# Tuning an antibody Fv against ribosomal protein eS6

The target was small ribosomal subunit protein eS6 from unclassified Halobacteriales.

Target sequence: MAEFQIVVGDPSDGTTYQLEIDGQDANRFIGRSLGEEVDGDAIGLSGATLELTGGSDTAGRPMRADVHSPDTESILVTGGTGYQPARDGERSRVTVRGAEISDETRQINVKVASDDVDVAAVLGDGDDGSDDE

Starting Fv, numbered sequentially along each chain: VH: EVQLQESGPSLVKPSQTLSLTCSVTGDSINRHERSWIRKFPGNKLEYMGYILFFGRTNYHPSLKSRISITRDTSKNQYYLQLNSVTTEDTATYYCARQSDNYWGQGTSVTVSS VL: DIVLTQSPATLSVTPGDSVSLSCRASQSVKKFLHWYQQKSHESPRLLIKYYSKLASGIPSRFSGSGSGTDFTLSINSVETEDFGMYFCQQSDDDSDTFGGGTKLEIK

Co-folded model of the target and the binder:
């Protein structure tokens, strides 16, 4: 079933943490889209709120917030995630992953939207999810 | 290669506590959701409960007053404790990382005087 | 409490037949419905995840369909190794409830 690598950004100090989740914790992300919030309980941050900021699928395709789908889409772009134009104003078709989290998602980027949780105390030694102290 | 193995008594008297151990090799138990499932005579499955990555537990409501799932990461083991057993707790007990299809072989436990 | 009701309780078939097993939830479980197989003397095995997706290593003769409250496991051309118990399980809430099971047996 779904297993995600969560990349947690702490805006208060710029620190980044990594961990892996599955089971009921992963279920809390499925069906949510980039820009939405998820309870921090899913990663041990009780009392925090997490904002979904980005991610990628199991093939490494980046997610785009403006593509409202759990699936891959071929879209015409002038710039942004996954595209660098050869000439100014040039557009190209690229395949991207939509904004909705699914079991085909691999990495989910979040930022902590609440400052009442000591993120370093919870995640500081367990940023890959293997360390229980 | 991930392997799970249940161990514990095969016979427990009514009103006693059933204690089982799941020993894990090839994987760290402080990763992934870890669960206990049992199969009753008559081929009924019951999901007993789980322990999550950060140590949070959840239990089947009918068992919540008498079940405990714990772990020891230094031994790479997790445990089931079921208090005040009756003959209705006679079952085959499995430990599992079920989302990735890793199961123990199962251990048969009989509750009888 | 989410209750999963499986039907029929027993299904007797000849190898080569195609069959469908039903699972009905007492409330919507969205896409969080999974199917397990348990053969005699074996541990359970995940067949279908998220109502319709094959688990790794599972033959394509197995398929799943449905939504919300009504789900179906289909086996196209049953093989002799397919006989045993089949269980649905929901993971929409934390109880992770199993259904009562369907026994698939040789006629």
């Amino acid at each position: 079933m779904a297993e995600f690598q969560i990349v947690v950004g702490d805006p208060s100090d710029g620190t980044t943490y990594q961990l892996e989740i599955d089971g009921q914790d992963a279920n809390r992300f499925i069906g949510r889209s980039l820009g939405e919030e998820v309870d921090g309980d899913a990663i041990g941050l009780s009392g925090a709120t997490l904002e979904l900021t980005g991610g990628s699928d199991t093939a490494g395709r980046p997610m785009r917030a403006d593509v409202h789908s759990p699936d891959t889409e071929s879209i015409l772009v002038t710039g942004g995630t996954g595209y660098q134009p050869a000439r100014d104003g040039e557009r190209s078709r690229v395949t991207v992953r939509g904004a909705e989290i699914s079991d085909e998602t691999r990495q989910i980027n979040v930022k902590v939207a609440s400052d009442d949780v000591d993120v370093a105390a919870v995640l500081g030694d367990g940023d890959d999810g293997s360390d229980d102290e | 290669e991930v392997q799970l193995q249940e161990s514990g008594p095969s016979l427990v008297k009514p009103s006693q506590t059933l204690s089982l151990t799941c020993s894990v090799t090839g994987d760290s138990i402080n990763r992934h959701e870890r669960s206990w499932i049992r199969k009753f005579p008559g081929n009924k499955l019951e999901y007993m409960g789980y322990i999550l990555f950060f140590g949070r537990t959840n239990y089947h409501p009918s068992l919540k007053s008498r079940i405990s799932i714990t772990r020891d990461t230094s031994k790479n083991q997790y445990y089931l404790q079921l208090n005040s057993v009756t003959t209705e707790d006679t079952a085959t007990y499995y430990c599992a990382r079920q989302s990735d299809n890793y199961w123990g072989q199962g251990t048969s436990v009989t509750v009888s005087s | 409490d989410i209750v999963l009701t499986q039907s029929p309780a027993t299904l007797s078939v000849t190898p080569g037949d195609s069959v469908s097993l039903s699972c009905r939830a007492s409330q919507s479980v969205k896409k969080f419905l999974h199917w397990y197989q348990q053969k005699s003397h074996e541990s359970p095995r995940l067949l279908i995840k998220y109502y319709s997706k094959l688990a790794s290593g599972i033959p394509s003769r197995f398929s799943g369909s449905g939504s919300g409250t009504d789900f179906t496991l289909s086996i196209n051309s049953v093989e002799t190794e397919d006989f045993g118990m089949y269980f649905c399980q929901q993971s929409d809430d934390d109880s992770d409830t199993f259904g009562g099971g369907t026994k698939l047996e040789i006629k």

Every structure and every effect on binding described here was computed, not measured.

## The loops around the target's N-terminus and D22–Q24

Round 1 combined VH R31I, L52Y and S99H. VH R31 had grazed target E20, VH L52 had rested on target D25, and VH S99 had lain against target M1, sharing a backbone hydrogen bond with it. The trio was expected to weaken binding sharply, so the starting design remained the baseline. The variant could not be placed reliably on the target, and no single swap could be blamed.

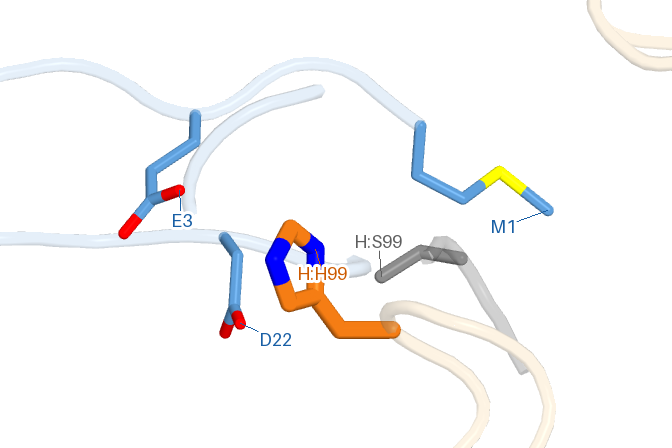
VH S99H near target M1, E3 and D22, with the old side chain in gray, the new one in orange and target residues in blue. These views use one predicted model apiece and draw its polar contacts as dashes; only those that persist from model to model count as bonds in the text.

Round 2 tried VL Y50V. The tyrosine had touched target M1, I30 and D103 and hydrogen-bonded to the backbone of target A2. With valine in place, the modelled binder plausibly bound far worse, and the swap was dropped. No trustworthy pose emerged, but valine lacks both the broad ring and the hydroxyl, so it probably could not span that patch.

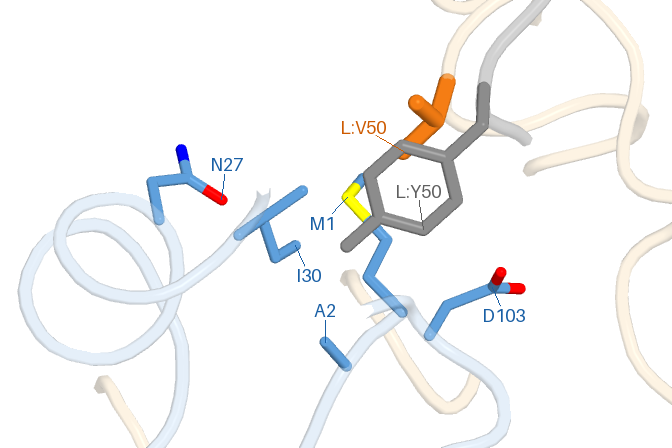
VL Y50V, overlaid on the baseline pose, with target M1, A2, I30 and D103.

Round 3 made VH S99Y alone, replacing the serine that paired with target M1. The bottom line was much poorer predicted binding, and the baseline stood. There were no dependable contacts to inspect, though an aromatic ring may simply be too large where the two backbones meet.

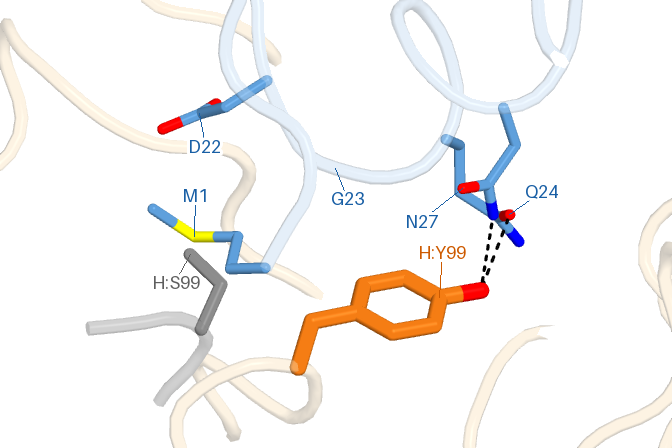
VH S99Y beside target M1, D22 and Q24.

Round 4 tested VH E33W. The glutamate had lain against target G23, with hydrogen bonds from its own backbone to target D22 and from its side chain to the backbone of target Q24. The swap was expected to weaken binding greatly and was set aside. The complex became uncertain, perhaps because tryptophan crowded the target backbone and could not accept glutamate's hydrogen bond.

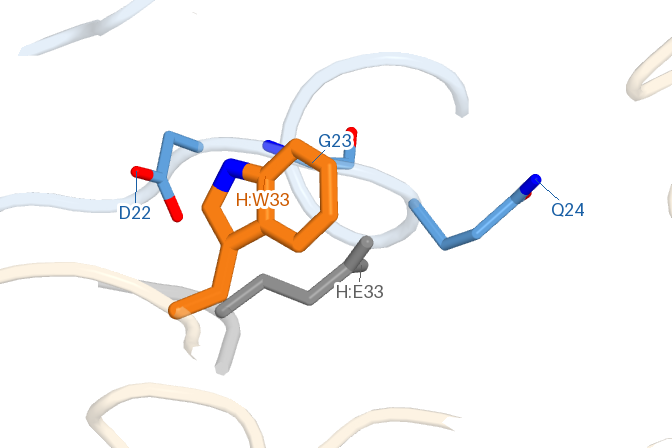
VH E33W, overlaid on the baseline pose, with target D22, G23 and Q24.

Round 5 brought together VH F53S, VH S99R and VL F32Q. VH F53 had leaned on target L19 and G129, VH S99 on target M1, and VL F32 on target N27 and I30. With these swaps in place, the prediction pointed to far worse binding, and none was kept. No clear pose remained. Losing either ring, or adding bulk at VH 99, could have been responsible.

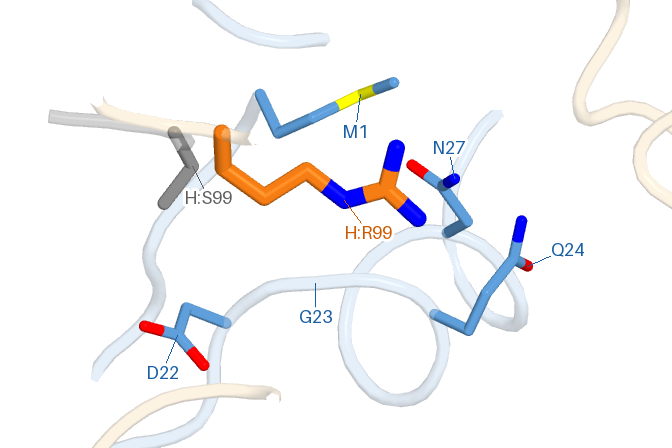
VH S99R among target M1, D22, Q24 and N27.

## The VH loops along target L19–R28

Round 6 made VH R56S. The arginine had formed a salt bridge with target D25 and a hydrogen bond to the backbone of target D41, while sitting near the like charge of target R28. The computed verdict was much poorer binding, so arginine stayed. The variant had no convincing placement, which suggested that those attractions had outweighed the repulsion.

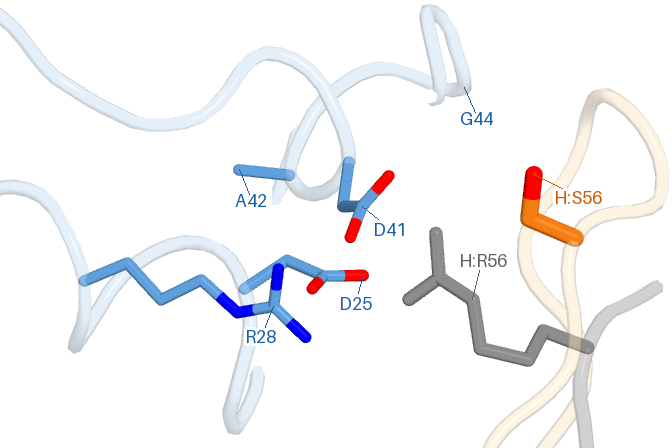
VH R56S near target D25, R28 and D41.

Round 7 tried VH R31W, where arginine had only brushed target E20. This was expected to leave binding about as it was, and the baseline did not change. Tryptophan merely skimmed target E20 and G129, so the position was probably too peripheral to matter much.

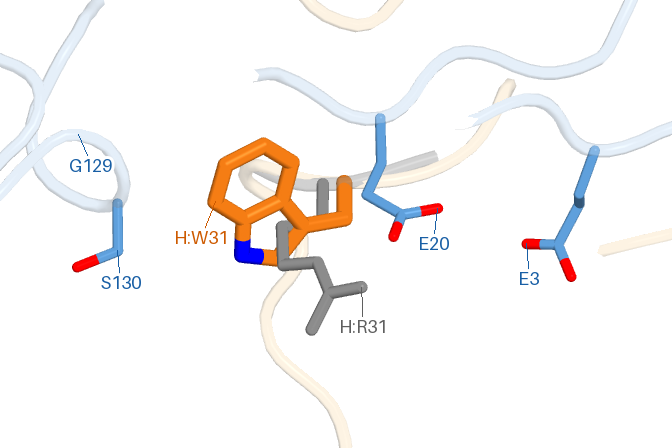
VH R31W with target E20 and G129.

Round 8 combined VH Y50Q, VH S99H and VL D94S. VH Y50 and VL D94 had both pressed against target Q24, and VH S99 against target M1. Carrying all three, the modelled binder plausibly bound far worse and was discarded. Its position on the target was unresolved. A large residue at VH 99 was again a suspect, but so was lost support around target Q24.

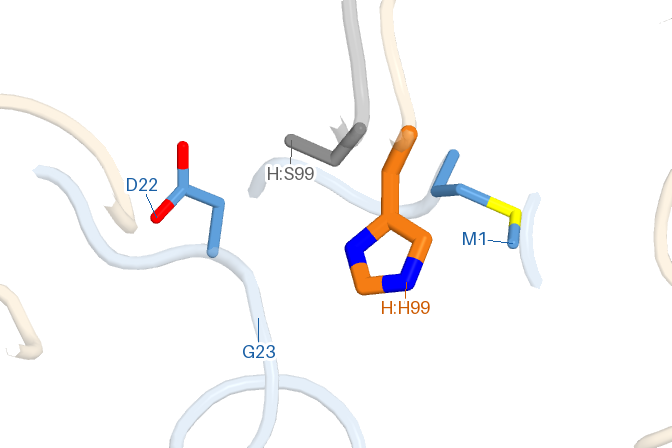
VH S99H beside target M1, D22 and G23.

Round 9 made VH Y50I, F53L and S99V, whose original residues had touched target Q24, target L19 and G129, and target M1, respectively. The bottom line was essentially unaffected predicted binding, so the starting design was still the baseline.

VH I50 still met target Q24, VH L53 lightly touched target L19–I21 and D25, and VH V99 settled against target D22. Nearby hydrogen bonds to target Q24 rearranged. Compact valine apparently fitted at VH 99, at least in this company, which supported the idea of a size limit there.

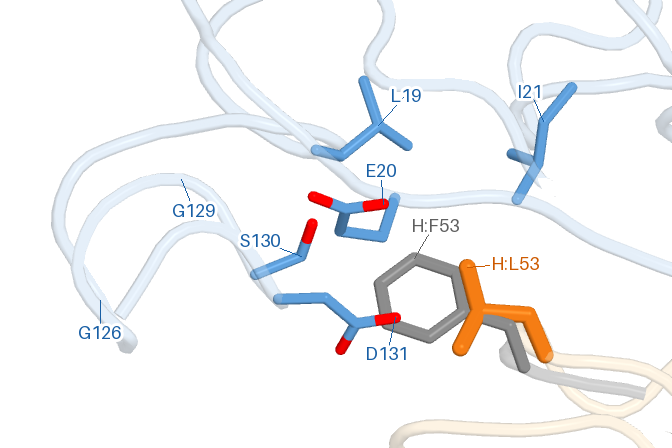
VH F53L near target L19, E20, I21 and G129.

## The VL loops at target Q24, N27 and D103

Round 10 tested VL S91T. The serine had made backbone hydrogen bonds to target Q24 and N27, and its side chain had also bonded to N27. The swap was expected to improve binding, and it joined the baseline.

Threonine kept the backbone bonds but not the side-chain one. Along the loop, backbone bonds from VL D94 and S95 to target Q24 replaced the bonds from VL D93 and D96, and VL D94 gained a salt bridge with target R28. VH S99 also eased off target M1. The extra methyl group may have helped by nudging the VL loop into a more favorable arrangement.

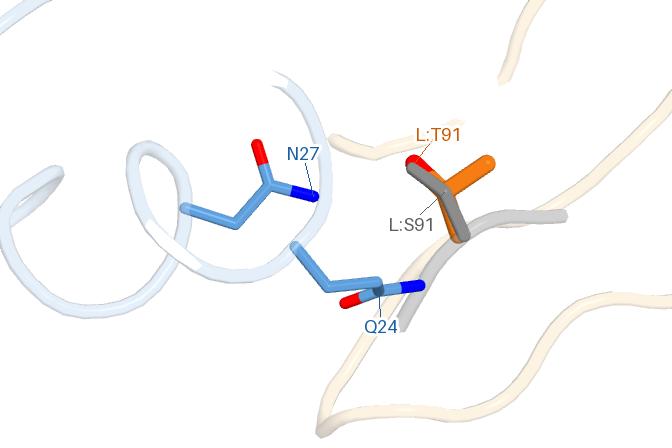
VL S91T with target Q24 and N27.

Round 11 tried VL K53T, replacing a lysine that lay against target D103 and formed a salt bridge with it. With threonine in place, predicted binding was about the same, and the swap was not carried forward. Threonine hydrogen-bonded to target D103, while VL Y50 gained a bond to target N27. Those gains may have offset the lost charge pair.

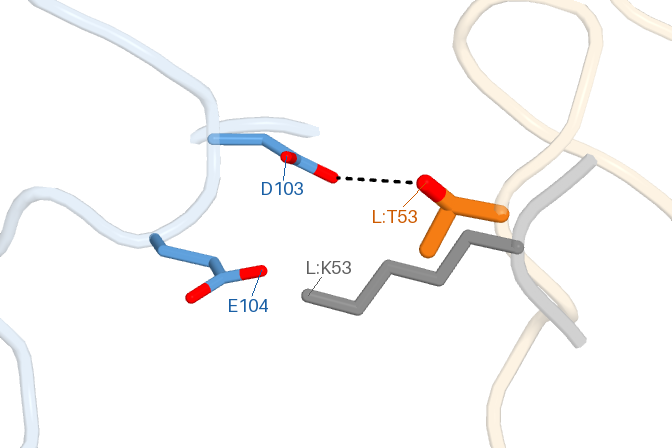
VL K53T beside target D103 and E104.

## CDR-H2 and the edges of the interface

Round 12 made VH G55Y, at a glycine with no lasting contact with the target. The computed verdict was little change in binding, and the baseline held. Tyrosine found no regular partner either, presumably because it faced solvent.

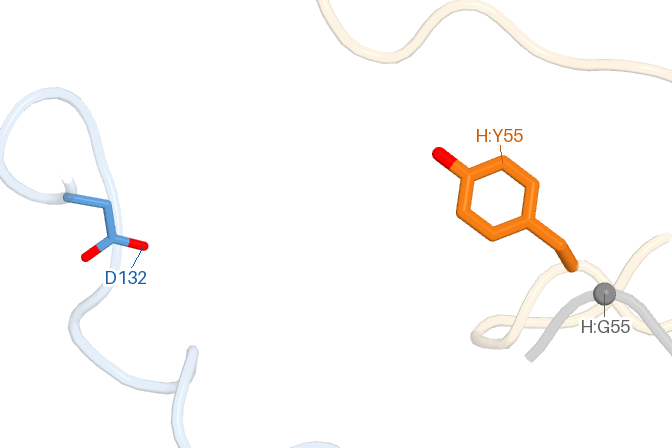
VH G55Y with target D132.

Round 13 tested VH F53K. In the current baseline, this phenylalanine only grazed target L19. The swap was expected to improve binding and was kept alongside VL S91T.

Lysine lay against target E20. Elsewhere, VL Y50 gained a hydrogen bond to target N27, and VL K53 lost its salt bridge with target D103. A flexible, positive side chain probably suited this acidic edge better than an underused ring.

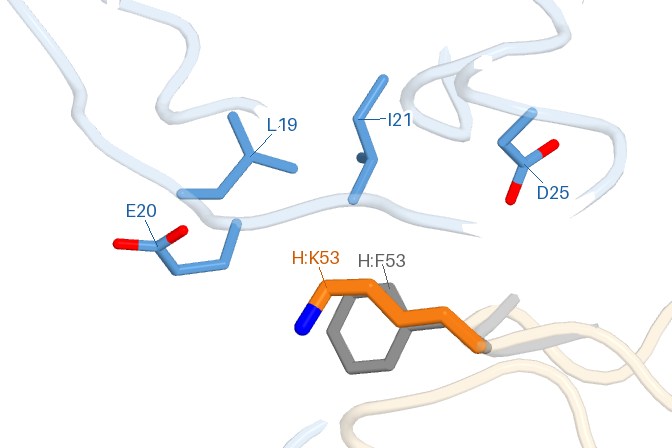
VH F53K near target L19, E20 and D25.

Round 14 combined VH L52N, VL K53T and VL S95D. VH L52 had rested on target D25, VL K53 now had a salt bridge with target E104, and the backbone of VL S95 had bonded to target Q24. With the three in place, the modelled binder plausibly bound better, and it became the baseline.

VH N52 hydrogen-bonded to target D25 and VL T53 to target D103, while VL D95 had no steady partner. VH K53 no longer lay against target E20, and backbone bonds from VL T91 to target N27 and from VL D94 to target Q24 disappeared. Giving target D25 a polar neighbor was an appealing explanation, since VL K53T alone had changed little, but no variant isolated it.

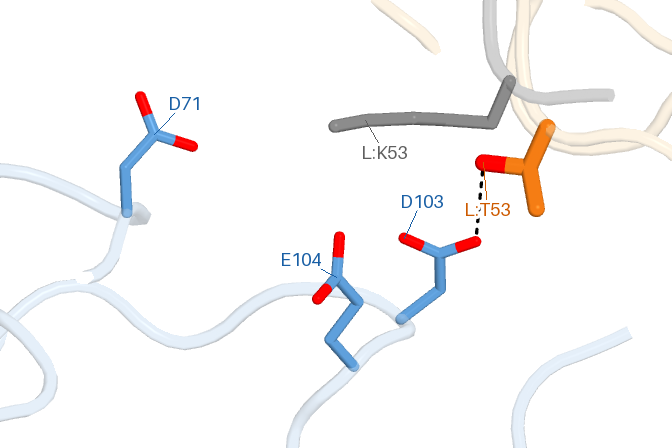
VL K53T with target D71, D103 and E104.

Round 15 made VH F54L. The ring had nestled among target L19, I43, G44 and G129. The bottom line was much poorer predicted binding, so phenylalanine stayed. Leucine reached only target I43, suggesting that this patch needed the breadth of a ring as well as a hydrophobic side chain.

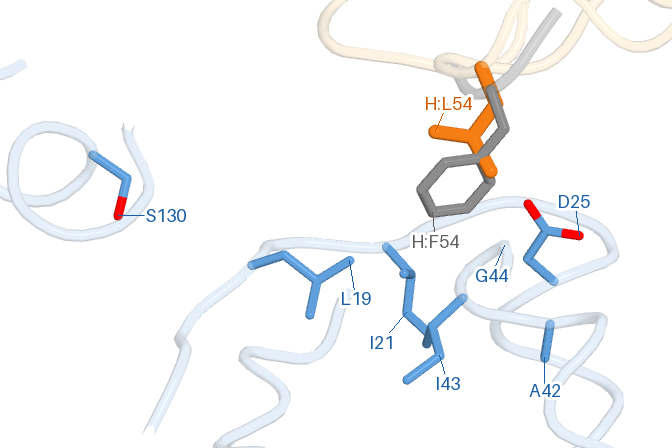
VH F54L among target L19, I43 and G44.

## The interface as a whole

The best design came from round 14 and was predicted to bind far better than the start, with a confidently modelled interface. It carried VH L52N and F53K together with VL K53T, S91T and S95D.

Its sequence: VH: EVQLQESGPSLVKPSQTLSLTCSVTGDSINRHERSWIRKFPGNKLEYMGYINKFGRTNYHPSLKSRISITRDTSKNQYYLQLNSVTTEDTATYYCARQSDNYWGQGTSVTVSS VL: DIVLTQSPATLSVTPGDSVSLSCRASQSVKKFLHWYQQKSHESPRLLIKYYSTLASGIPSRFSGSGSGTDFTLSINSVETEDFGMYFCQQTDDDDDTFGGGTKLEIK

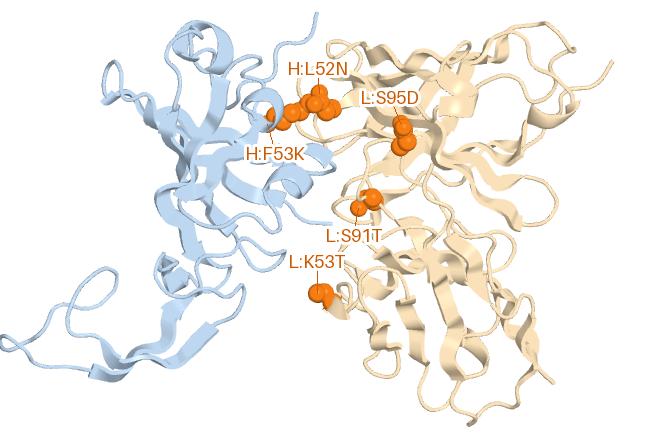
The final complex, with the target in pale blue, the binder in pale orange and side chains that differ from the start as orange spheres.

The predictions favored aromatic rings on two hydrophobic patches: VH F54 against target L19 and I43, and VL Y50 against target M1 and I30. VL F32 also covered target I30, though it was never changed alone. Between the patches, they favored hydrogen-bonding partners for target D22–N27, namely VH E33, a small residue such as serine at VH 99, VL T91 and possibly VH N52. In the final model, VL T91 had a side-chain bond to target N27, and VL D94 paired with target R28.

At the acidic edge, the predictions preferred lysine at VH 53, which ended up bonded to the backbone of target E20 and paired with target D128. They also favored keeping VH R56, although it was tested only in the starting design and was not among the final contacts.

The swaps to avoid, on these predictions, were those that shrank the rings at VH 54 or VL 50, cut VH R56 down to serine, or put bulky side chains at VH 33 or VH 99. Extra aromatics at the peripheral VH 31 and VH 55 offered no predicted gain.